A tyrosine in a loop of the acyl carrier protein from Rhodospirillaceae lies at the heart of the site considered here, between a partly hydrophobic helix and a run of polar loop residues. The binder is an antibody Fv. Every structure and binding effect below is computed, not measured.

Target: MSDVESKIYDIIVEKTNIDRAKLTREASLSELEISSLDFVEIVFAVEEEFDIEVPYNANTQDQDFKALGDIVGAVEKLVEERG

Starting design: VH: EVQLVESGGGLVQPGGSLRLSCAASGFTFSKAFMNWVRQAPGKGLEWVGEILTKRRKYTTHYAESVKGRFTISRDDSKNSLYLQMNSLKTEDTAVYYCARNLVGLYSLLEDVLKTNPWGQGTTVTVSS VL: DIVMTQTPLSLSVTPGQPASISCKSSQSIESGIGIIFLNWVLQKPGQSPQRLIYEASKRASGVPDRFSGSGSGTDFTLKISRVEAEDVGVYYCMQSLSYPTFGQGTKLEIK

Structure prediction before any mutation:
Amino acid sequence: MSDVESKIYDIIVEKTNIDRAKLTREASLSELEISSLDFVEIVFAVEEEFDIEVPYNANTQDQDFKALGDIVGAVEKLVEERG
Amino acid sequence: EVQLVESGGGLVQPGGSLRLSCAASGFTFSKAFMNWVRQAPGKGLEWVGEILTKRRKYTTHYAESVKGRFTISRDDSKNSLYLQMNSLKTEDTAVYYCARNLVGLYSLLEDVLKTNPWGQGTTVTVSS
Amino acid sequence: DIVMTQTPLSLSVTPGQPASISCKSSQSIESGIGIIFLNWVLQKPGQSPQRLIYEASKRASGVPDRFSGSGSGTDFTLKISRVEAEDVGVYYCMQSLSYPTFGQGTKLEIK
């Protein structure tokens, strides 16, 4: 488990009531039942943790997110590109 | 209380320039994405553009109808948003509103959802 | 650009009766995470716009429960279960999935 992945899961546990054991790259976002409010707060927390620019609309995003691994992978790429 | 107050509207000839201001209070201005939206007389609302935060390098985005003529800027130390309008056309005649966080995920922040994101408006008339 | 089309453009309603406004987008305004970027905005006579509905169906703070929104994909509806005199104004749907675009507006009047 990458350091980025572990920190993202810490943020999700902090912002939600989700059992950390359910947080895997394969976990379906719809099955995790994260509310839109919690999701937005998670994105904001991730931006602050990693000092990155997470896509905020369709004009800045070219990926459809279905599994937790899609989010983790996108953040890992942004952290790598940050330099 | 969140407040957005636009100013600087007035009468200007085609080809002229005008600078609008929006004074913000009641929220952390430096963390907000800011927008301009306009409404021509008797018409609907039209998004003009946005300016992002310092973290996002104050990046701007514009509607095609105003690209190259309008420039959005901000001064976080003064809690102020600006719209510089150059090469004005009669079709730019409108009430101009500033607004916070209208686009994408950041429009859904809890702080934003508790308040109305729209300012009071200032009128620009472009006429001979 | 995502085109937003409202119908009707004008409504005249007896107080206490329901009203319904349709909004159609030229493409889906739902993200892959299931967030629907459809908003309803009211502009009362002589006033600035105010937010009514976000995420297609969620009421903004202070909005009475007689307002409800529904829809998904490209088809959305705003309903007012019992129209009151204070509801007069122009209603806009707006998408915020990308740079915002607005419907033409629906003028609601009391008859």
């Amino acid at each position: 488990m990458s350091d980025v992945e572990s920190k993202i899961y810490d943020i999700i546990v902090e912002k939600t009531n989700i059992d950390r054991a359910k947080l895997t790259r394969e976990a379906s976002l719809s099955e995790l039942e994260i509310s839109s409010l919690d999701f937005v707060e998670i994105v904001f927390a991730v931006e602050e943790e990693f000092d990155i620019e997470v896509p905020y609309n369709a004009n800045t995003q070219d990926q459809d997110f279905k599994a937790l691994g899609d989010i983790v992978g996108a953040v890992e790429k942004l952290v790598e590109e940050r330099g | 209380e969140v407040q957005l107050v636009e100013s600087g509207g007035g009468l200007v000839q085609p080809g002229g320039s005008l600078r609008l201001s929006c004074a913000a209070s009641g929220f952390t201005f430096s963390k907000a994405f800011m927008n301009w939206v306009r409404q021509a007389p008797g018409k609907g609302l039209e998004w003009v553009g946005e300016i992002l935060t310092k973290r996002r390098k104050y990046t701007t985005h514009y509607a095609e109808s105003v690209k190259g003529r309008f420039t959005i800027s901000r001064d976080d130390s003064k809690n102020s948003l600006y719209l510089q309008m150059n090469s004005l056309k009669t079709e730019d005649t409108a009430v101009y509103y500033c607004a916070r966080n209208l686009v994408g995920l950041y429009s859904l922040l809890e702080d934003v959802l508790k308040t109305n994101p729209w300012g009071q408006g200032t009128t620009v008339t472009v006429s001979s | 650009d995502i085109v937003m089309t409202q119908t009707p453009l004008s409504l005249s309603v007896t107080p206490g009766q329901p009203a319904s406004i349709s909004c159609k987008s030229s493409q889906s305004i739902e993200s892959g995470i299931g967030i629907i970027f459809l908003n309803w905005v009211l502009q009362k006579p002589g006033q600035s716009p105010q937010r009514l509905i976000y995420e297609a169906s969620k009421r903004a703070s202070g909005v009475p429960d007689r307002f409800s929104g529904s829809g998904s994909g490209t088809d959305f509806t705003l309903k007012i279960s019992r129209v009151e005199a204070e509801d007069v104004g122009v209603y806009y749907c707006m998408q915020s999935l990308s740079y915002p675009t607005f419907g033409q507006g629906t003028k609601l009047e009391i008859k």

Binder residues carry H: or L: for the heavy or light chain, and target residues have no prefix. Numbering is sequential along each chain, not by an antibody scheme.

The tyrosine, Y56, is surrounded by H:F33, H:L52, H:V103 and H:Y106 and hydrogen-bonds to H:E50. In CDR-H2, H:R55 and H:R56 face acidic residues, while CDR-H3 lays leucines along the helix. This design is the first running best.

In trial 1, H:R56K/H:V103Y/H:L105F is predicted to be a much weaker binder than the running best. Beforehand, H:R56 forms a salt bridge with E47, H:V103 rests against Y56 and N57, and H:L105 covers F39, V40 and V43. The variant cannot be placed reliably, so there are no new contacts to show which swap is responsible.

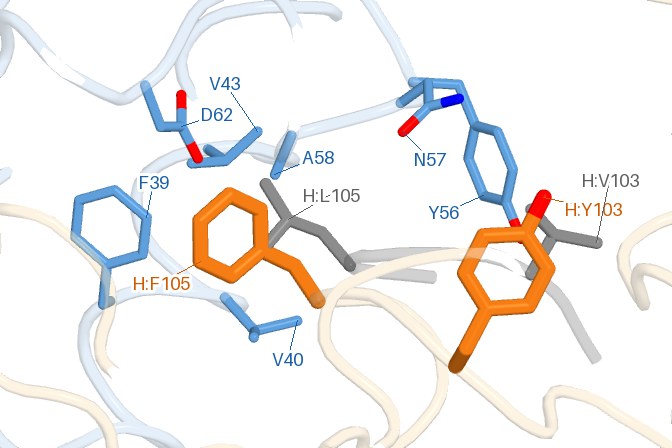
H:L105F and H:V103Y near F39, V40, V43 and Y56, with old side chains gray, new ones orange and target residues blue. Each close-up shows one of several predicted models, with close polar atoms joined by dashes; the text goes by what most predictions agree on, which may be fewer bonds.

Trial 2 makes H:L105Y/H:L108F/L:K58R, whose predicted affinity is similar to that of the running best. H:Y105 keeps the main-chain hydrogen bond to Y56 and now meets F44 and A58, while H:F108 reaches L37 as well as V40. L:R58 loses the lysine's hydrogen bond to S36. Gains and losses may cancel, and the swaps are not kept.

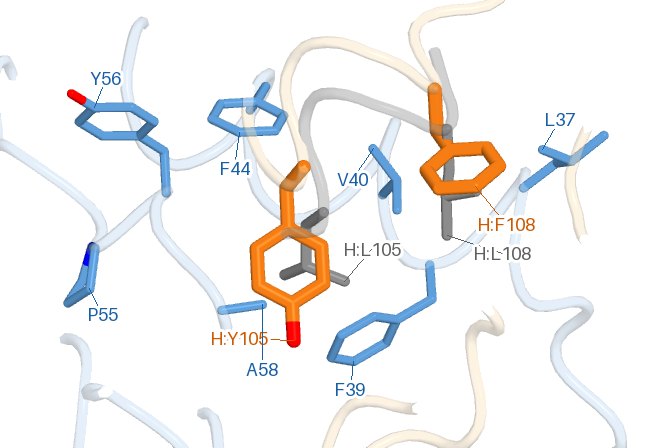
H:L105Y and H:L108F with L37, V40, F44, Y56 and A58.

The takeaway for trial 3, H:R55I/H:L105F, is that modelled binding deteriorates sharply. H:R55 pairs with D51 and hydrogen-bonds to the E47 backbone, and an isoleucine side chain can do neither. That loss is a plausible cause, but no dependable structure emerges, and the phenylalanine may share the blame.

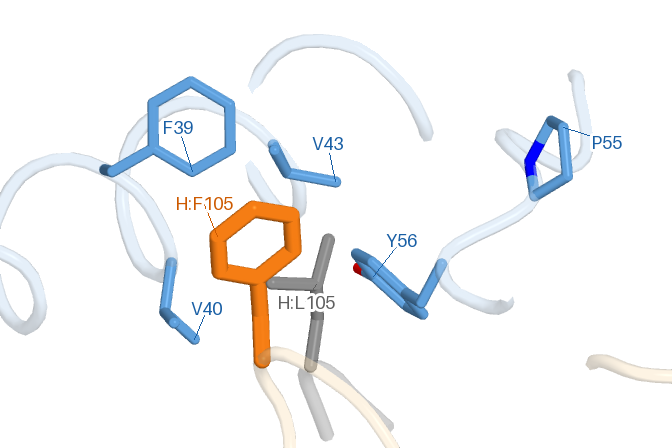
H:L105F beside F39, V40, V43 and Y56.

In trial 4, H:T53I/H:R55A/H:V103F underperforms the running best in predicted binding. H:A55 gives up the D51 salt bridge and only grazes E53. H:F103 keeps Y56 but loses N57, and H:53 has no lasting contact in either form. The missing arginine seems the likeliest cost, though it is not isolated.

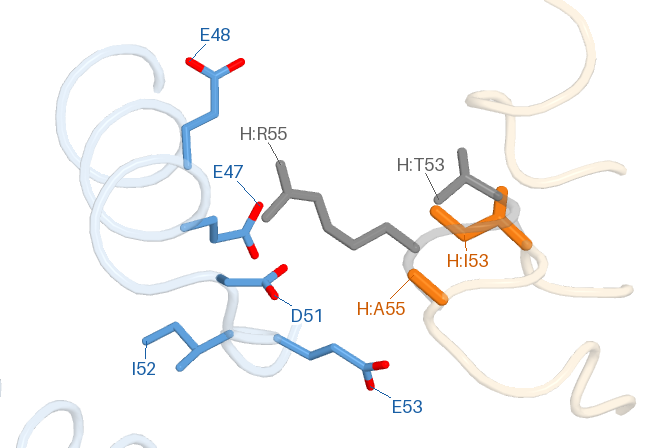
H:R55A and H:T53I near E47, E48, D51 and E53.

Judged against the running best, H:R55I/H:K57A in trial 5 confers greatly diminished predicted binding. H:K57 merely brushes E53, but together the swaps remove two positive charges opposite an acidic patch. Weaker electrostatic attraction is a reasonable inference, although the variant's position on the target is uncertain.

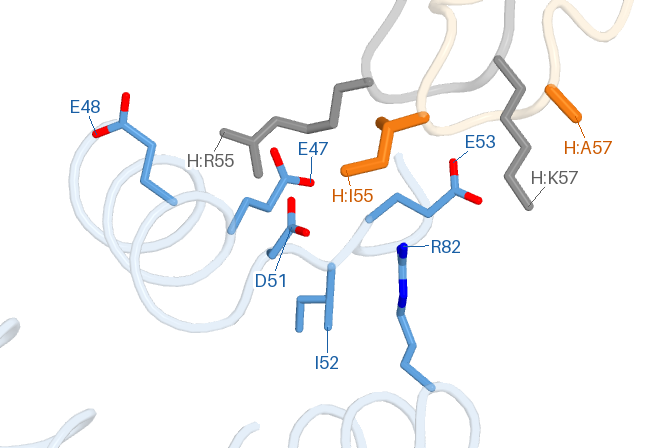
H:R55I and H:K57A with E47, E48, D51 and E53.

For trial 6, H:R56K/L:I33V, the computed affinity declines. Lysine preserves the E47 salt bridge but not the hydrogen bond to the V54 backbone, suggesting that arginine's branched head offers more than charge. L:V33 trades F65 for L29, and H:L105 loses its main-chain bond to Y56. The starting design remains the running best.

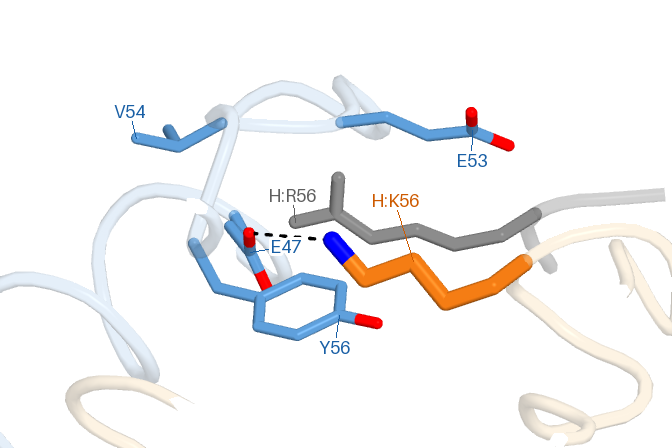
H:R56K among E47, E53, V54 and Y56.

In trial 7, L:G32Y/L:Y99W is predicted to be a stronger binder than the running best. Where glycine hardly reached the target, L:Y32 lies against F39 and Q63 and hydrogen-bonds to the backbone of P55, Y56 and N57. Its own main chain bonds to Q63 and F65. Tyrosine plausibly suits this spot because it offers a ring to nonpolar surface and a hydroxyl to exposed backbone. L:W99 adds packing against N57 and N59, so either swap may contribute. Both enter the running best.

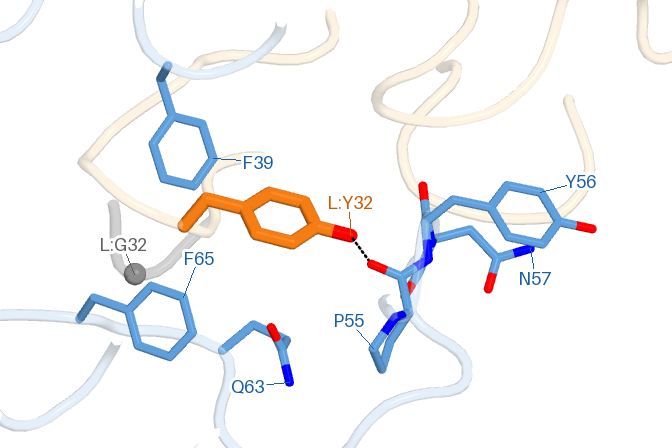
L:G32Y with F39, P55, Y56, N57, Q63 and F65, the old binder laid onto the new pose.

Trial 8 makes H:E50W/H:Y106L/H:E110L, whose predicted affinity is far lower than that of the running best. The swaps remove the carboxylate that bonds to Y56 and the hydroxyl that bonds to E47. These losses may outweigh any relief of repulsion between H:E110 and E41, but no trustworthy pose is available to check.

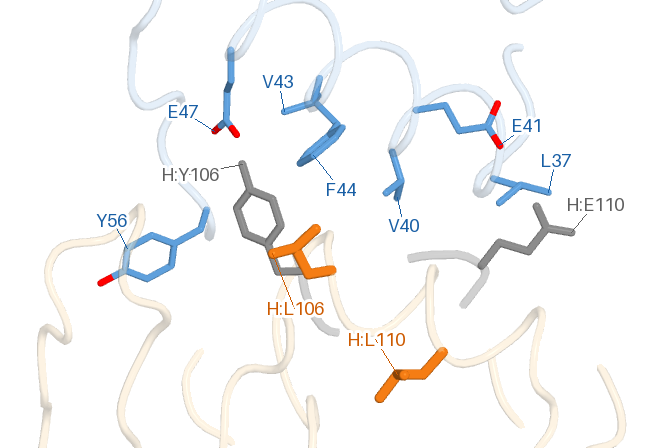
H:Y106L and H:E110L near L37, E41, F44, E47 and Y56.

The takeaway for trial 9, H:L109R/L:L97F, is that modelled binding holds steady. H:R109 contacts F44 in place of V40. L:F97 touches A58 and bonds to it through the main chain just as leucine does, which may explain the tolerance. Neither swap is kept.

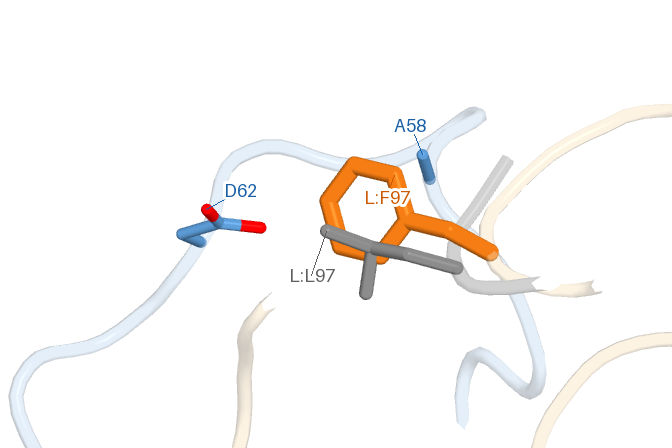
L:L97F beside A58 and D62.

In trial 10, H:L109Q/L:S98Y outperforms the running best in predicted binding. Serine scarcely reaches N57, whereas L:Y98 spreads over A58 and N59, and its neighbour L:W99 gains a backbone hydrogen bond to N59. H:Q109 moves to F44, as arginine did without net benefit, which hints that the tyrosine matters more. Both swaps are carried forward.

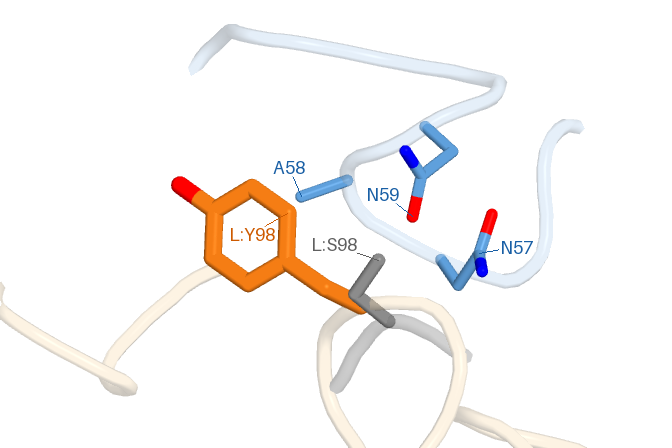
L:S98Y with N57, A58 and N59.

Judged against the running best, H:L108K/L:Y98R in trial 11 confers much poorer predicted binding. The ring covering A58 and N59 is removed, and a charge replaces a leucine at the edge of hydrophobic L37 and V40. Either could be costly, but the complex is too uncertain to say which.

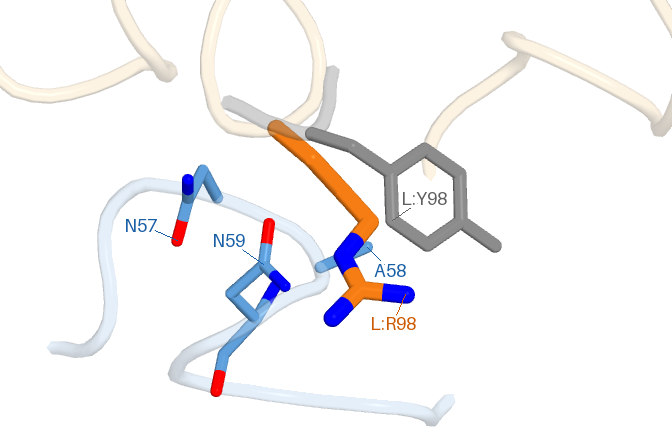
L:Y98R near N57, A58 and N59, the variant laid onto the earlier design's pose.

For trial 12, H:R55N/H:L105F, the computed affinity declines steeply. The binder shifts: H:N55 bonds to K22 and the L32 backbone instead of the acidic patch, and H:F105 sits against S36, away from F39 and Y56. Every appearance of H:L105F so far coincides with a lost CDR-H2 arginine, and tyrosine is tolerated in trial 2, so ring size alone is a poor explanation.

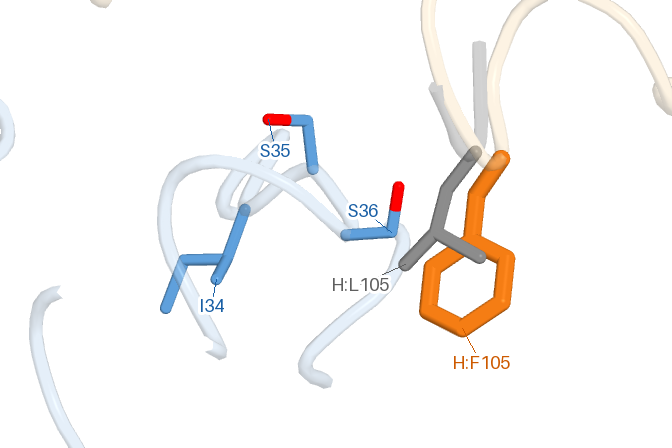
H:L105F with I34, S35 and S36, the old binder laid onto the new pose.

In trial 13, H:V103F/L:I35T/L:K58Q is predicted to be a weaker binder than the running best. H:F103 and L:T35 keep their predecessors' partners, but L:Q58 drops the hydrogen bond to S36. Elsewhere, H:Y106 loses its bond to E47 and L:Y32 its bond to P55. Since trial 2 also gives up the S36 bond without net harm, these indirect losses may matter more.

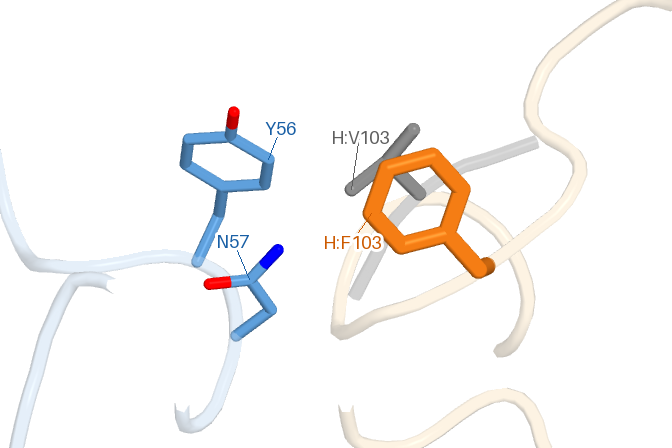
H:V103F beside Y56 and N57.

Trial 14 makes H:V112G/L:Y32G/L:W99Y, whose predicted affinity falls far below that of the running best. It reverses trial 7: L:G32 offers only a backbone bond to D62 in place of the tyrosine's network, and L:Y99 holds N59 but not Y56 or N57. This supports the value of the aromatic pair, although H:V112G, away from the interface, could also loosen CDR-H3.

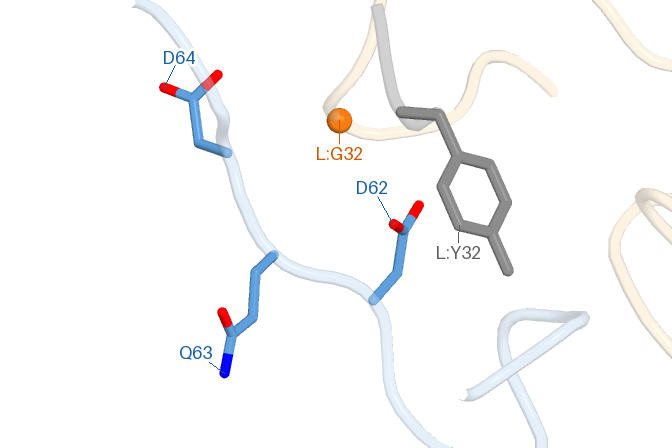
L:Y32G near D62, Q63 and D64, the old binder laid onto the new pose.

The takeaway for trial 15, H:R55A/H:L108P/H:Q109G, is that modelled binding deteriorates greatly. None of the new residues keeps hold of the target, the binder moves, and H:L105 loses its main-chain bond to Y56. Proline and glycine may reshape CDR-H3, compounding the loss of the D51 salt bridge.

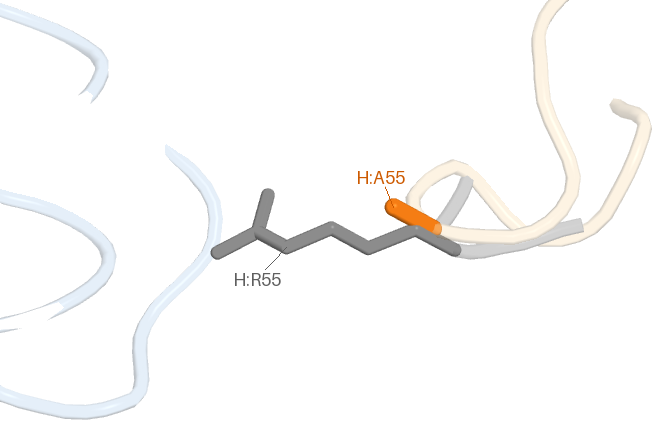
H:R55A, the old binder laid onto the new pose, with no target residue close enough to draw.

In trial 16, H:S107M/L:S31R/L:S96T outperforms the running best in predicted binding. L:S31 only skims Q63 and D64, whereas the longer, positive L:R31 forms a salt bridge with D62. Nearby, L:Y32 and L:L97 gain backbone hydrogen bonds to D64 and N57, respectively. H:M107 and L:T96 have no stable target contact, so the salt bridge is the simplest explanation, though indirect effects remain possible. All three swaps are kept.

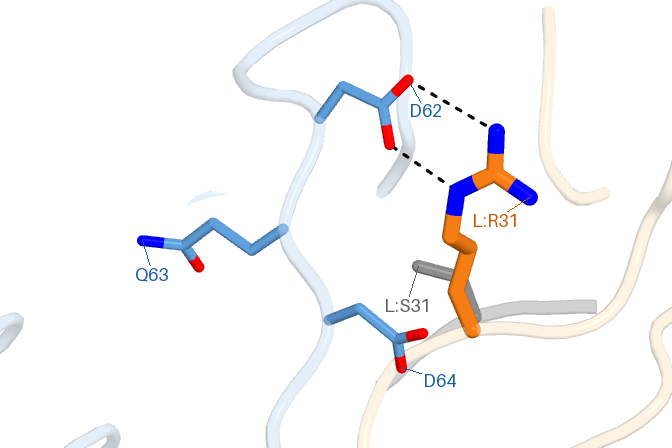
L:S31R with D62, Q63 and D64.

The overall best is therefore the trial 16 design, H:S107M/H:L109Q/L:S31R/L:G32Y/L:S96T/L:S98Y/L:Y99W. Its interface is modelled with confidence, and it is predicted to bind far better than the start.

Final design: VH: EVQLVESGGGLVQPGGSLRLSCAASGFTFSKAFMNWVRQAPGKGLEWVGEILTKRRKYTTHYAESVKGRFTISRDDSKNSLYLQMNSLKTEDTAVYYCARNLVGLYMLQEDVLKTNPWGQGTTVTVSS VL: DIVMTQTPLSLSVTPGQPASISCKSSQSIERYIGIIFLNWVLQKPGQSPQRLIYEASKRASGVPDRFSGSGSGTDFTLKISRVEAEDVGVYYCMQTLYWPTFGQGTKLEIK

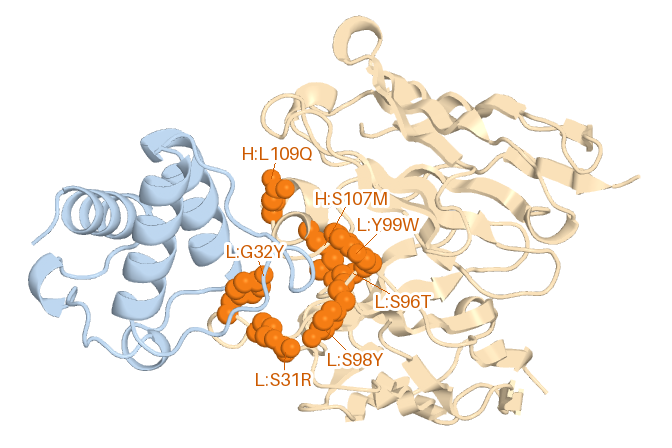
The final complex, target pale blue and binder pale orange, with side chains that differ from the start as orange spheres.

For this target, the predictions favor a binder that encloses Y56 with hydrophobic and aromatic side chains, keeping the hydrogen bonds from H:E50 and the H:L105 main chain to Y56, and from H:Y106 to E47. They favor arginines opposite the acidic residues: H:R55 at D51, H:R56 at E47 and L:R31 at D62. Along the loop from N57 to F65, they favor large aromatics that combine packing with backbone hydrogen bonding, namely L:Y32 and L:W99, with L:Y98 covering A58 and N59. Side chains at H:109 and L:97 appear more negotiable.

The predictions disfavor designs that remove the CDR-H2 arginines, strip away the light-chain aromatics, place a ring at H:103, or put lysine or proline at H:108. Because the swaps come in combinations, these preferences are firmer for groups of residues than for any one position.